Side chains at the interface of a minibinder and a glycoside hydrolase domain

The target was a glycoside hydrolase family 2 catalytic domain-containing protein from Pancrustacea.

Target sequence: MCCVFYRSILEFTRGLDNSRPITFVTSQGVHIDKAVQYMDIICVNRYRAWYSDPGRLDLISYQVERELTNWHDRFKKPVLVTEYGAGAISGMHVLPAVMWTEDYLMLTLKQHFPVFDKLRGEGFLLGEMIWNFADFQTPQEVIRPVRCVKGLFTRERQPKMAAHLTRWRYWSLAANMTGIALPADLMFIGVP

Starting minibinder, 63 residues: MIIRLPKSKKDAEKKFLEFLRLFDKLLDYYENGDDDDEDPIDEFDSFVKENGGKVFAFFYYPS

Structure prediction before any mutation:
């Protein structure tokens, strides 16, 4: 996509509301080097241990820290993780965890948390966004149908283990940031 | 898509506490709900649309 197009959209948007930081995210995520110069915030879509180095949950923390730090150091801009996650078929449980199991999704997410906490503390990481709320399938009239199983919930809205892990994560963040009391029923899902 | 971040610590706290309330409602409904309980999915979807369109986002507030 042309840098002039990104520049024009961002300049138009700033003319409407310059009181808030803005960034641009396409349906496929963005870390196009040519476009980064026009954004307030660097958005990163990355699926470590899923598309690259599959099965290497042990590499996630190092690779995530290195990549996010490099984006910030190179461009001197804040960073937002706009997609991370893994696929899981509901009810698939195997130890040790393998790809496509609920255990693998849970462990994938969990390996990111200490790095996100560290980089939040360093001040340049602005947030974390999981892909995705629920599994989906495109309508059959679409030329190339897509089925996604990266949801924390199934298509039928049944929670996977990762939904409960995410609840624990987000309540823990909220309590740490605001001092509010944790829910009495907050459940931590252990890692095997 | 254009992502709008919270303007302040107070705005960020309000937004993610509302998100957590809705997330808890979703989990409780799908695990424990009966025929009489209202499905919270429409309320949740409205909140997400108002706040940038991405689901399960946690924005750290600016210092």
């Amino acid at each position: 996509m042309c840098c002039v197009f990104y520049r024009s959209i961002l300049e138009f948007t700033r003319g409407l509301d310059n009181s808030r930081p803005i960034t641009f995210v396409t349906s496929q995520g963005v870390h196009i080097d040519k476009a980064v110069q026009y954004m307030d915030i660097i958005c990163v879509n990355r699926y470590r241990a899923w598309y690259s180095d599959p099965g290497r949950l042990d590499l996630i923390s190092y690779q995530v820290e290195r990549e996010l730090t490099n984006w910030h150091d190179r461009f001197k801009k804040p960073v937002l993780v706009t997609e991370y996650g893994a696929g899981a078929i509901s009810g698939m449980h195997v130890l040790p965890a393998v790809m496509w199991t609920e255990d693998y999704l849970m462990l994938t997410l969990k390996q990111h948390f200490p790095v996100f906490d560290k980089l939040r503390g360093e001040g340049f990481l602005l947030g974390e966004m999981i892909w995705n709320f629920a599994d989906f399938q495109t309508p059959q009239e679409v030329i190339r149908p897509v089925r996604c199983v990266k949801g924390l919930f199934t298509r039928e809205r049944q929670p996977k283990m990762a939904a409960h892990l995410t609840r624990w994560r987000y309540w823990s963040l909220a309590a740490n940031m605001t001092g509010i009391a944790l829910p009495a029923d907050l459940m931590f899902i252990g890692v095997p | 898509m254009i992502i709008r971040l919270p303007k302040s610590k107070k705005d960020a706290e309000k937004k993610f506490l509302e998100f957590l309330r809705l997330f808890d409602k979703l989990l409780d409904y799908y695990e424990n709900g009966d025929d009489d309980d209202e499905d919270p999915i429409d309320e949740f979807d409205s909140f997400v649309k108002e706040n940038g369109g991405k689901v399960f986002a946690f924005f750290y507030y600016p210092s």

The site included a target helix carrying R167, Y170, W171 and M177, a nearby aromatic patch of F133 and F153, and a strand running through E128, M129 and I130. The binder brought two helices, a strand and flanking loops. All structures and effects here were computed, and each verdict came from a prediction rather than an experiment. Substitutions were made in the binder, and each design was compared with the working design, the best so far, initially the starting sequence.

The first design, D45→E + A57→F, was predicted to bind about as well as the start. On the binder's second helix, E45 formed a salt bridge with target R157, while F57, in the strand, exchanged packing on target M129 for a backbone hydrogen bond with E128. The new contacts brought no net benefit, and neither substitution was kept.

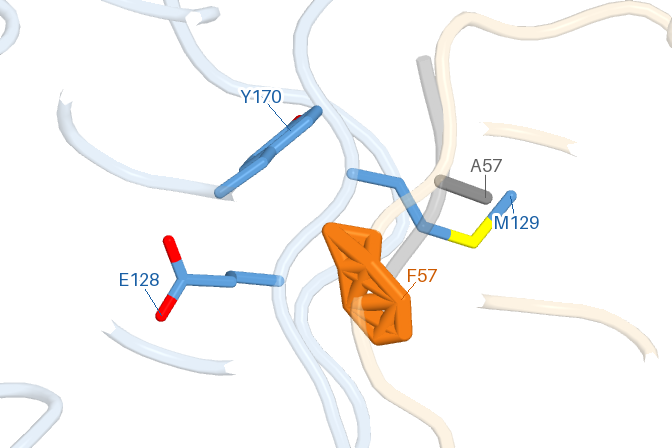
A57→F near target E128, M129 and Y170, with the old side chain gray, the new one orange and target residues blue. The close-ups each come from a single predicted structure, whose polar contacts are dashed; only those that persist from model to model count as bonds in the text.

S46→K + A57→F left predicted stability essentially unchanged. Position 46, on the second helix, had no steady target contact with either side chain, and F57 rested on target M129 as alanine had. The larger ring found no new partner, and the start remained the working design.

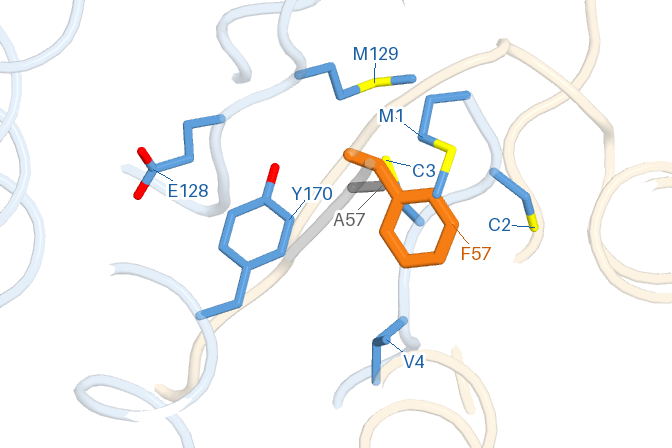
A57→F with target E128, M129, Y170 and the target's first few residues.

With F56→P + A57→F, predicted binding again held level. Binder F56 had packed on target F133, L152 and F153 and made a backbone hydrogen bond with I130. Proline, which lacks a backbone NH, only grazed M129, where F57 also lay. The contacts did not explain why this loss was tolerated, and the pair was set aside.

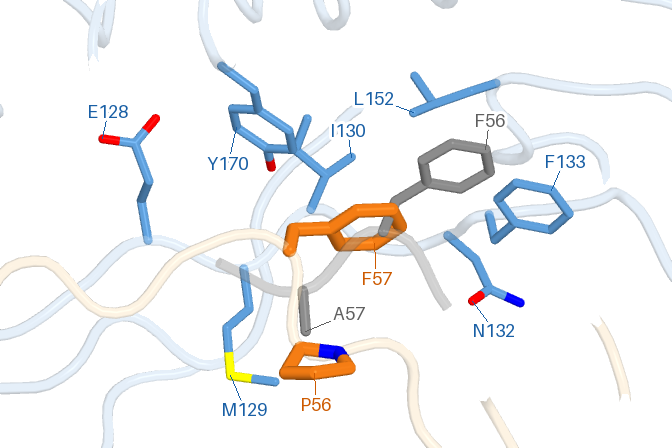
F56→P + A57→F near target M129, I130 and F133, with the old binder overlaid on the new pose.

F19→Y + F44→Y was predicted neither to stabilize nor to destabilize the complex, and was not retained. On the first helix, residue 19 still packed on target Y170, and on the second, residue 44 still met F133. Both rings apparently had room for a hydroxyl but no use for it.

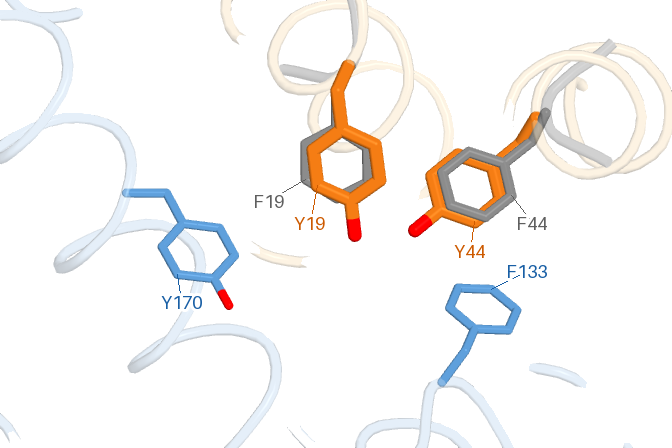
F19→Y + F44→Y beside target Y170 and F133.

L5→I + P6→S + F56→L + A57→I made no appreciable difference to predicted binding, although the pose shifted. In the binder's opening loop, I5 kept leucine's contact with target I41, and S6 lost proline's light touch on R20. L56 gave up the aromatic patch, while I57 moved from target M129 to Y170. Gains may have offset losses, and the start stayed in place.

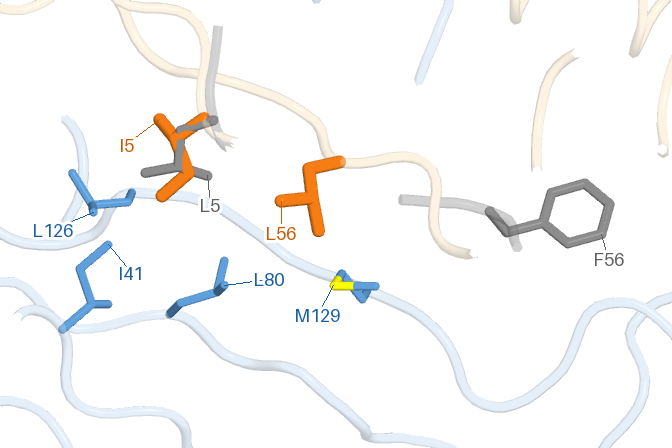
F56→L + L5→I near target I41, L80 and M129, with the old binder overlaid on the new pose.

L27→Y + A57→R was predicted to destabilize the complex and was rejected. From the first helix, L27 had packed on target F153, P159 and R167. Tyrosine kept R167 and hydrogen-bonded to H164, but left the two nonpolar partners. R57 placed a charge beside target M129. Either the lost packing or that charge could have been responsible.

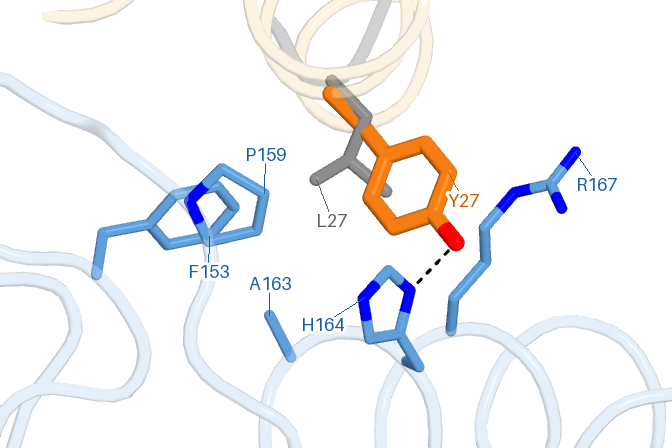
L27→Y among target F153, P159, H164 and R167.

R4→K + D45→E + F59→Y + S63→R was predicted to bind better and became the working design. Binder K4 gained a salt bridge with target D17, E45 again paired with R157, and terminal R63 had no steady partner. Just beyond the strand, F59 had packed on target L80 and M129. Y59 instead lay against R120, L173 and the stretch from L125 to E128, hydrogen-bonding to E128 and the L126 backbone.

Much of this had been binder Y60's role. Likewise, binder V55 took over F56's backbone bond to target I130, and A57 now lay on Y170. The strand had apparently slipped by one residue, which may have contributed, though no substitution could be credited alone.

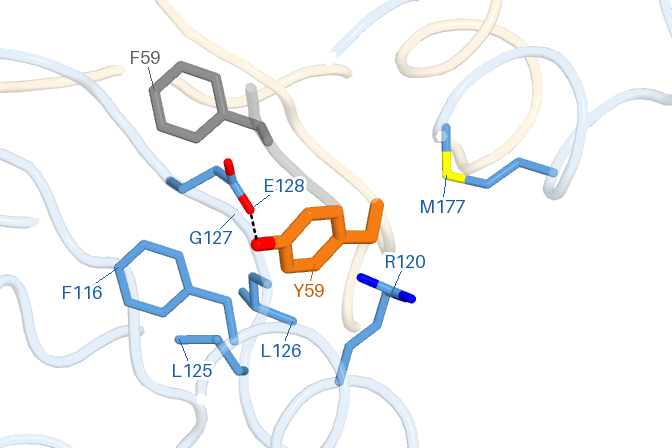
F59→Y beside target R120, L126 and E128, with the old binder overlaid on the new pose.

L5→A + F23→I was predicted to bind far worse and was discarded. Binder L5 had packed on target P21 and I41, and F23, on the first helix, had nestled among F153, A163, T166 and R167. No reliable pose emerged, so the new contacts could not be read. Shrinking two hydrophobic anchors at once was a plausible cause.

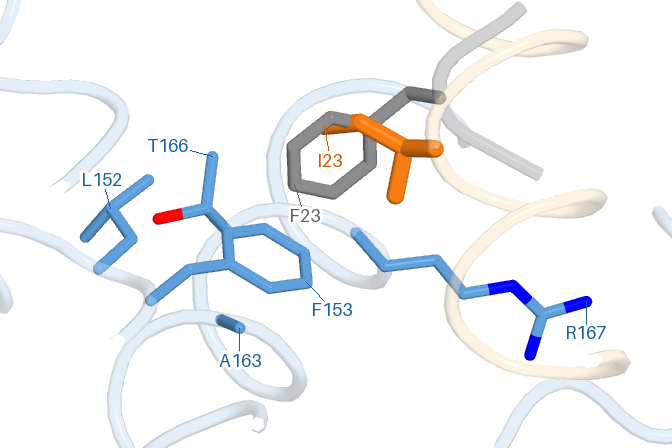
F23→I with target F153, A163, T166 and R167.

Predicted binding weakened with K7→R + D24→T, so the working design stood. Loop residue 7 stayed against target R20, positive charge beside positive charge. On the first helix, T24 preserved aspartate's hydrogen bond to target W171 but lost its salt bridge with R167. That missing charge pair was a likely cost, although binder K4 also lost its bridge to D17.

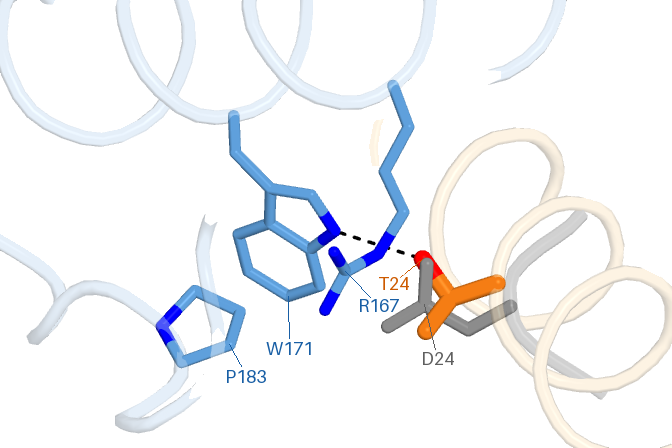
D24→T beside target R167 and W171.

I3→V + L27→I had no clear effect on predicted stability and was not adopted. In the opening loop, I3 had packed on target V25 and bonded to the T23 backbone, whereas valine only brushed its neighbors. I27 lost target P159 but kept F153 and R167, suggesting that another aliphatic side chain could serve there.

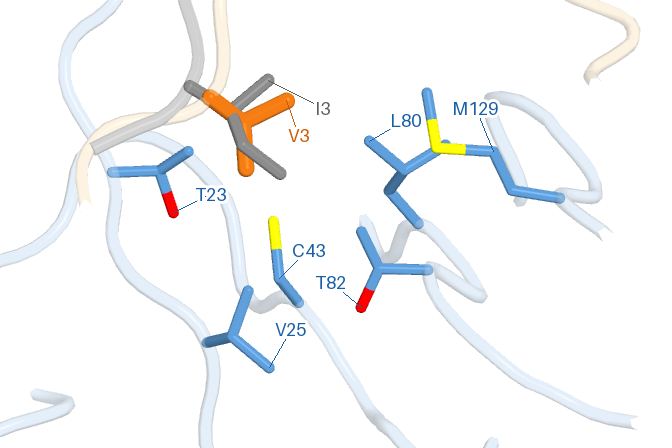
I3→V near target T23, V25, L80 and M129.

S8→T + A57→F was predicted to stabilize the complex, and both substitutions were carried forward. Loop residue 8 had no steady target contact before or after. F57 kept alanine's backbone bond to target E128 and extended its packing from Y170 to L173, A174 and M177. The same substitution had brought no gain in earlier combinations. Probably the slipped strand now held this position toward the target helix, where a large ring could cover hydrophobic surface.

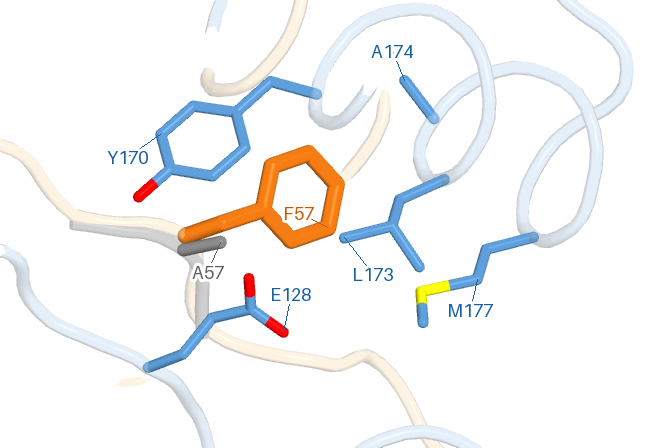
A57→F with target E128, Y170, L173, A174 and M177.

K9→Q + Y59→F gave a complex predicted to be less stable, and was dropped. Residue 9, on the first helix, only skimmed target M177 in either form. F59 lost tyrosine's hydrogen bonds and its packing around target R120 and L126, returning to L80. This suggested that the hydroxyl helped hold the ring beside E128.

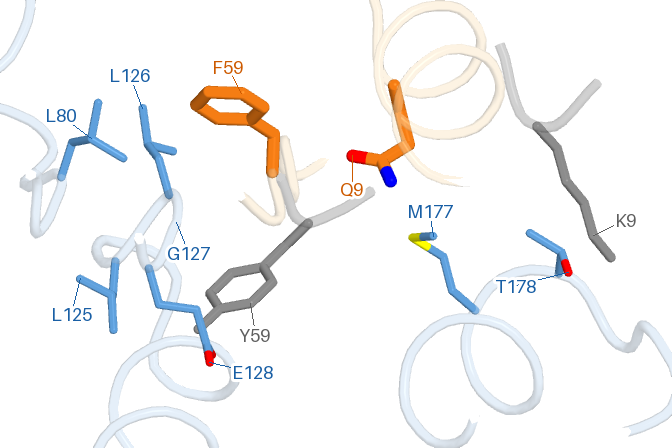
Y59→F + K9→Q near target L80, L126, E128 and M177.

For L20→V + Y61→Q, the prediction was much worse binding, and the working design was unchanged. On the first helix, V20 still touched target Y170 and W171, as leucine had. Near the binder's end, residue 61 traded a faint contact with target L126 for faint ones with R120 and G123. Valine is shorter and less suited to helices, but the contacts did not account for so large a drop.

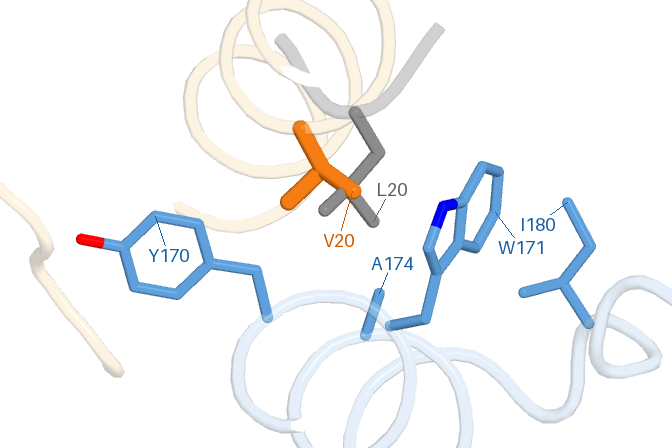
L20→V beside target Y170, W171 and A174.

F23→Y + F44→L was predicted to bind worse and was not kept. Binder Y23 retained target F153, A163 and R167 and added a hydrogen bond to the A163 backbone, but lost T166. L44 still met target F133, now without an aromatic ring. The hydroxyl may have fitted poorly, or leucine may have covered F133 less well.

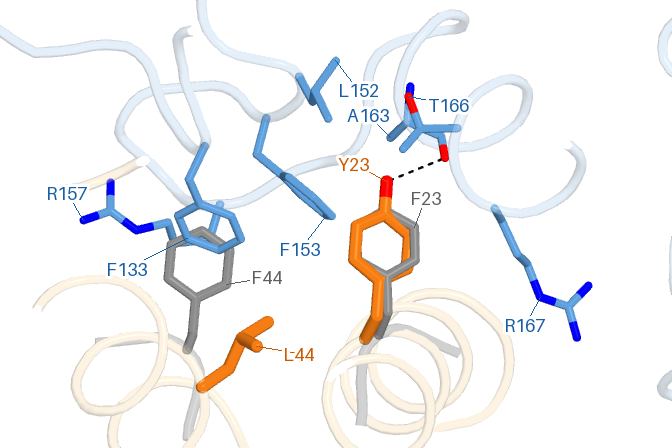
F23→Y + F44→L among target F133, F153, A163 and R167.

Y30→L + D35→K was predicted to stabilize the complex and replaced the working design. On the first helix, Y30 had rested against target R157, whereas L30 packed on F153, joining binder F23 and L27 around that ring. Loop residue 35 had no steady target contact with either charge. The new hydrophobic packing was the more visible explanation, though it was not tested alone.

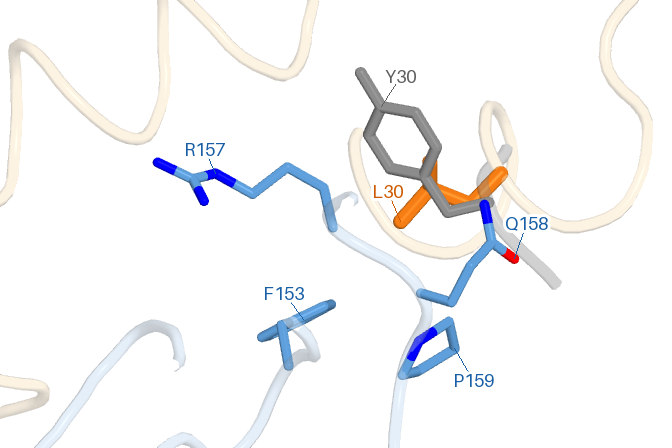
Y30→L near target F153, R157 and P159.

This was the best design overall, predicted to bind far better than the start and with a confidently modelled interface. It carried R4→K + S8→T + Y30→L + D35→K + D45→E + A57→F + F59→Y + S63→R.

Final sequence: MIIKLPKTKKDAEKKFLEFLRLFDKLLDYLENGDKDDEDPIDEFESFVKENGGKVFFFYYYPR

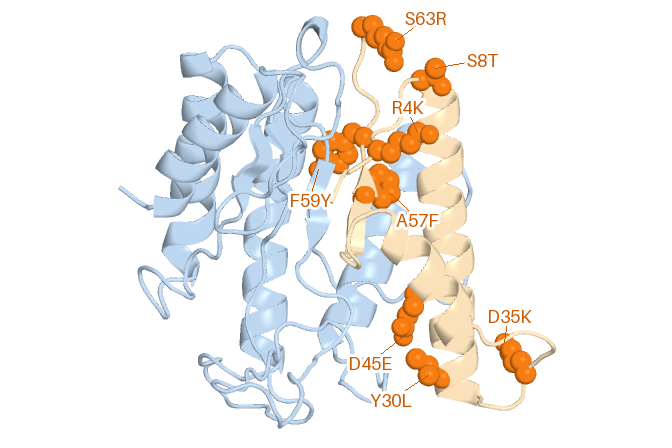
The final complex, with the target pale blue, the binder pale orange and side chains that differ from the start as orange spheres.

For this target, the predictions favored a hydrophobic face on the binder's first helix: F16 against target A174 and M177, L20 against Y170 and W171, and F23 with aliphatic residues at 27 and 30 around F153. At its edges, acidic binder residues 24 and 45 paired with target R167 and R157, though E45 had also appeared without any gain. Along the strand, the favored arrangement had binder V55 and F57 making backbone bonds to target I130 and E128, the F57 ring covering Y170 through M177, and Y59 offering a hydroxyl to E128.

The predictions disfavored designs that shrank binder residues 5, 20 or 23, removed the charge at 24 or the hydroxyl at 59, or put tyrosine at 23 or 27. Because substitutions always came in groups, each of these preferences remained an inference.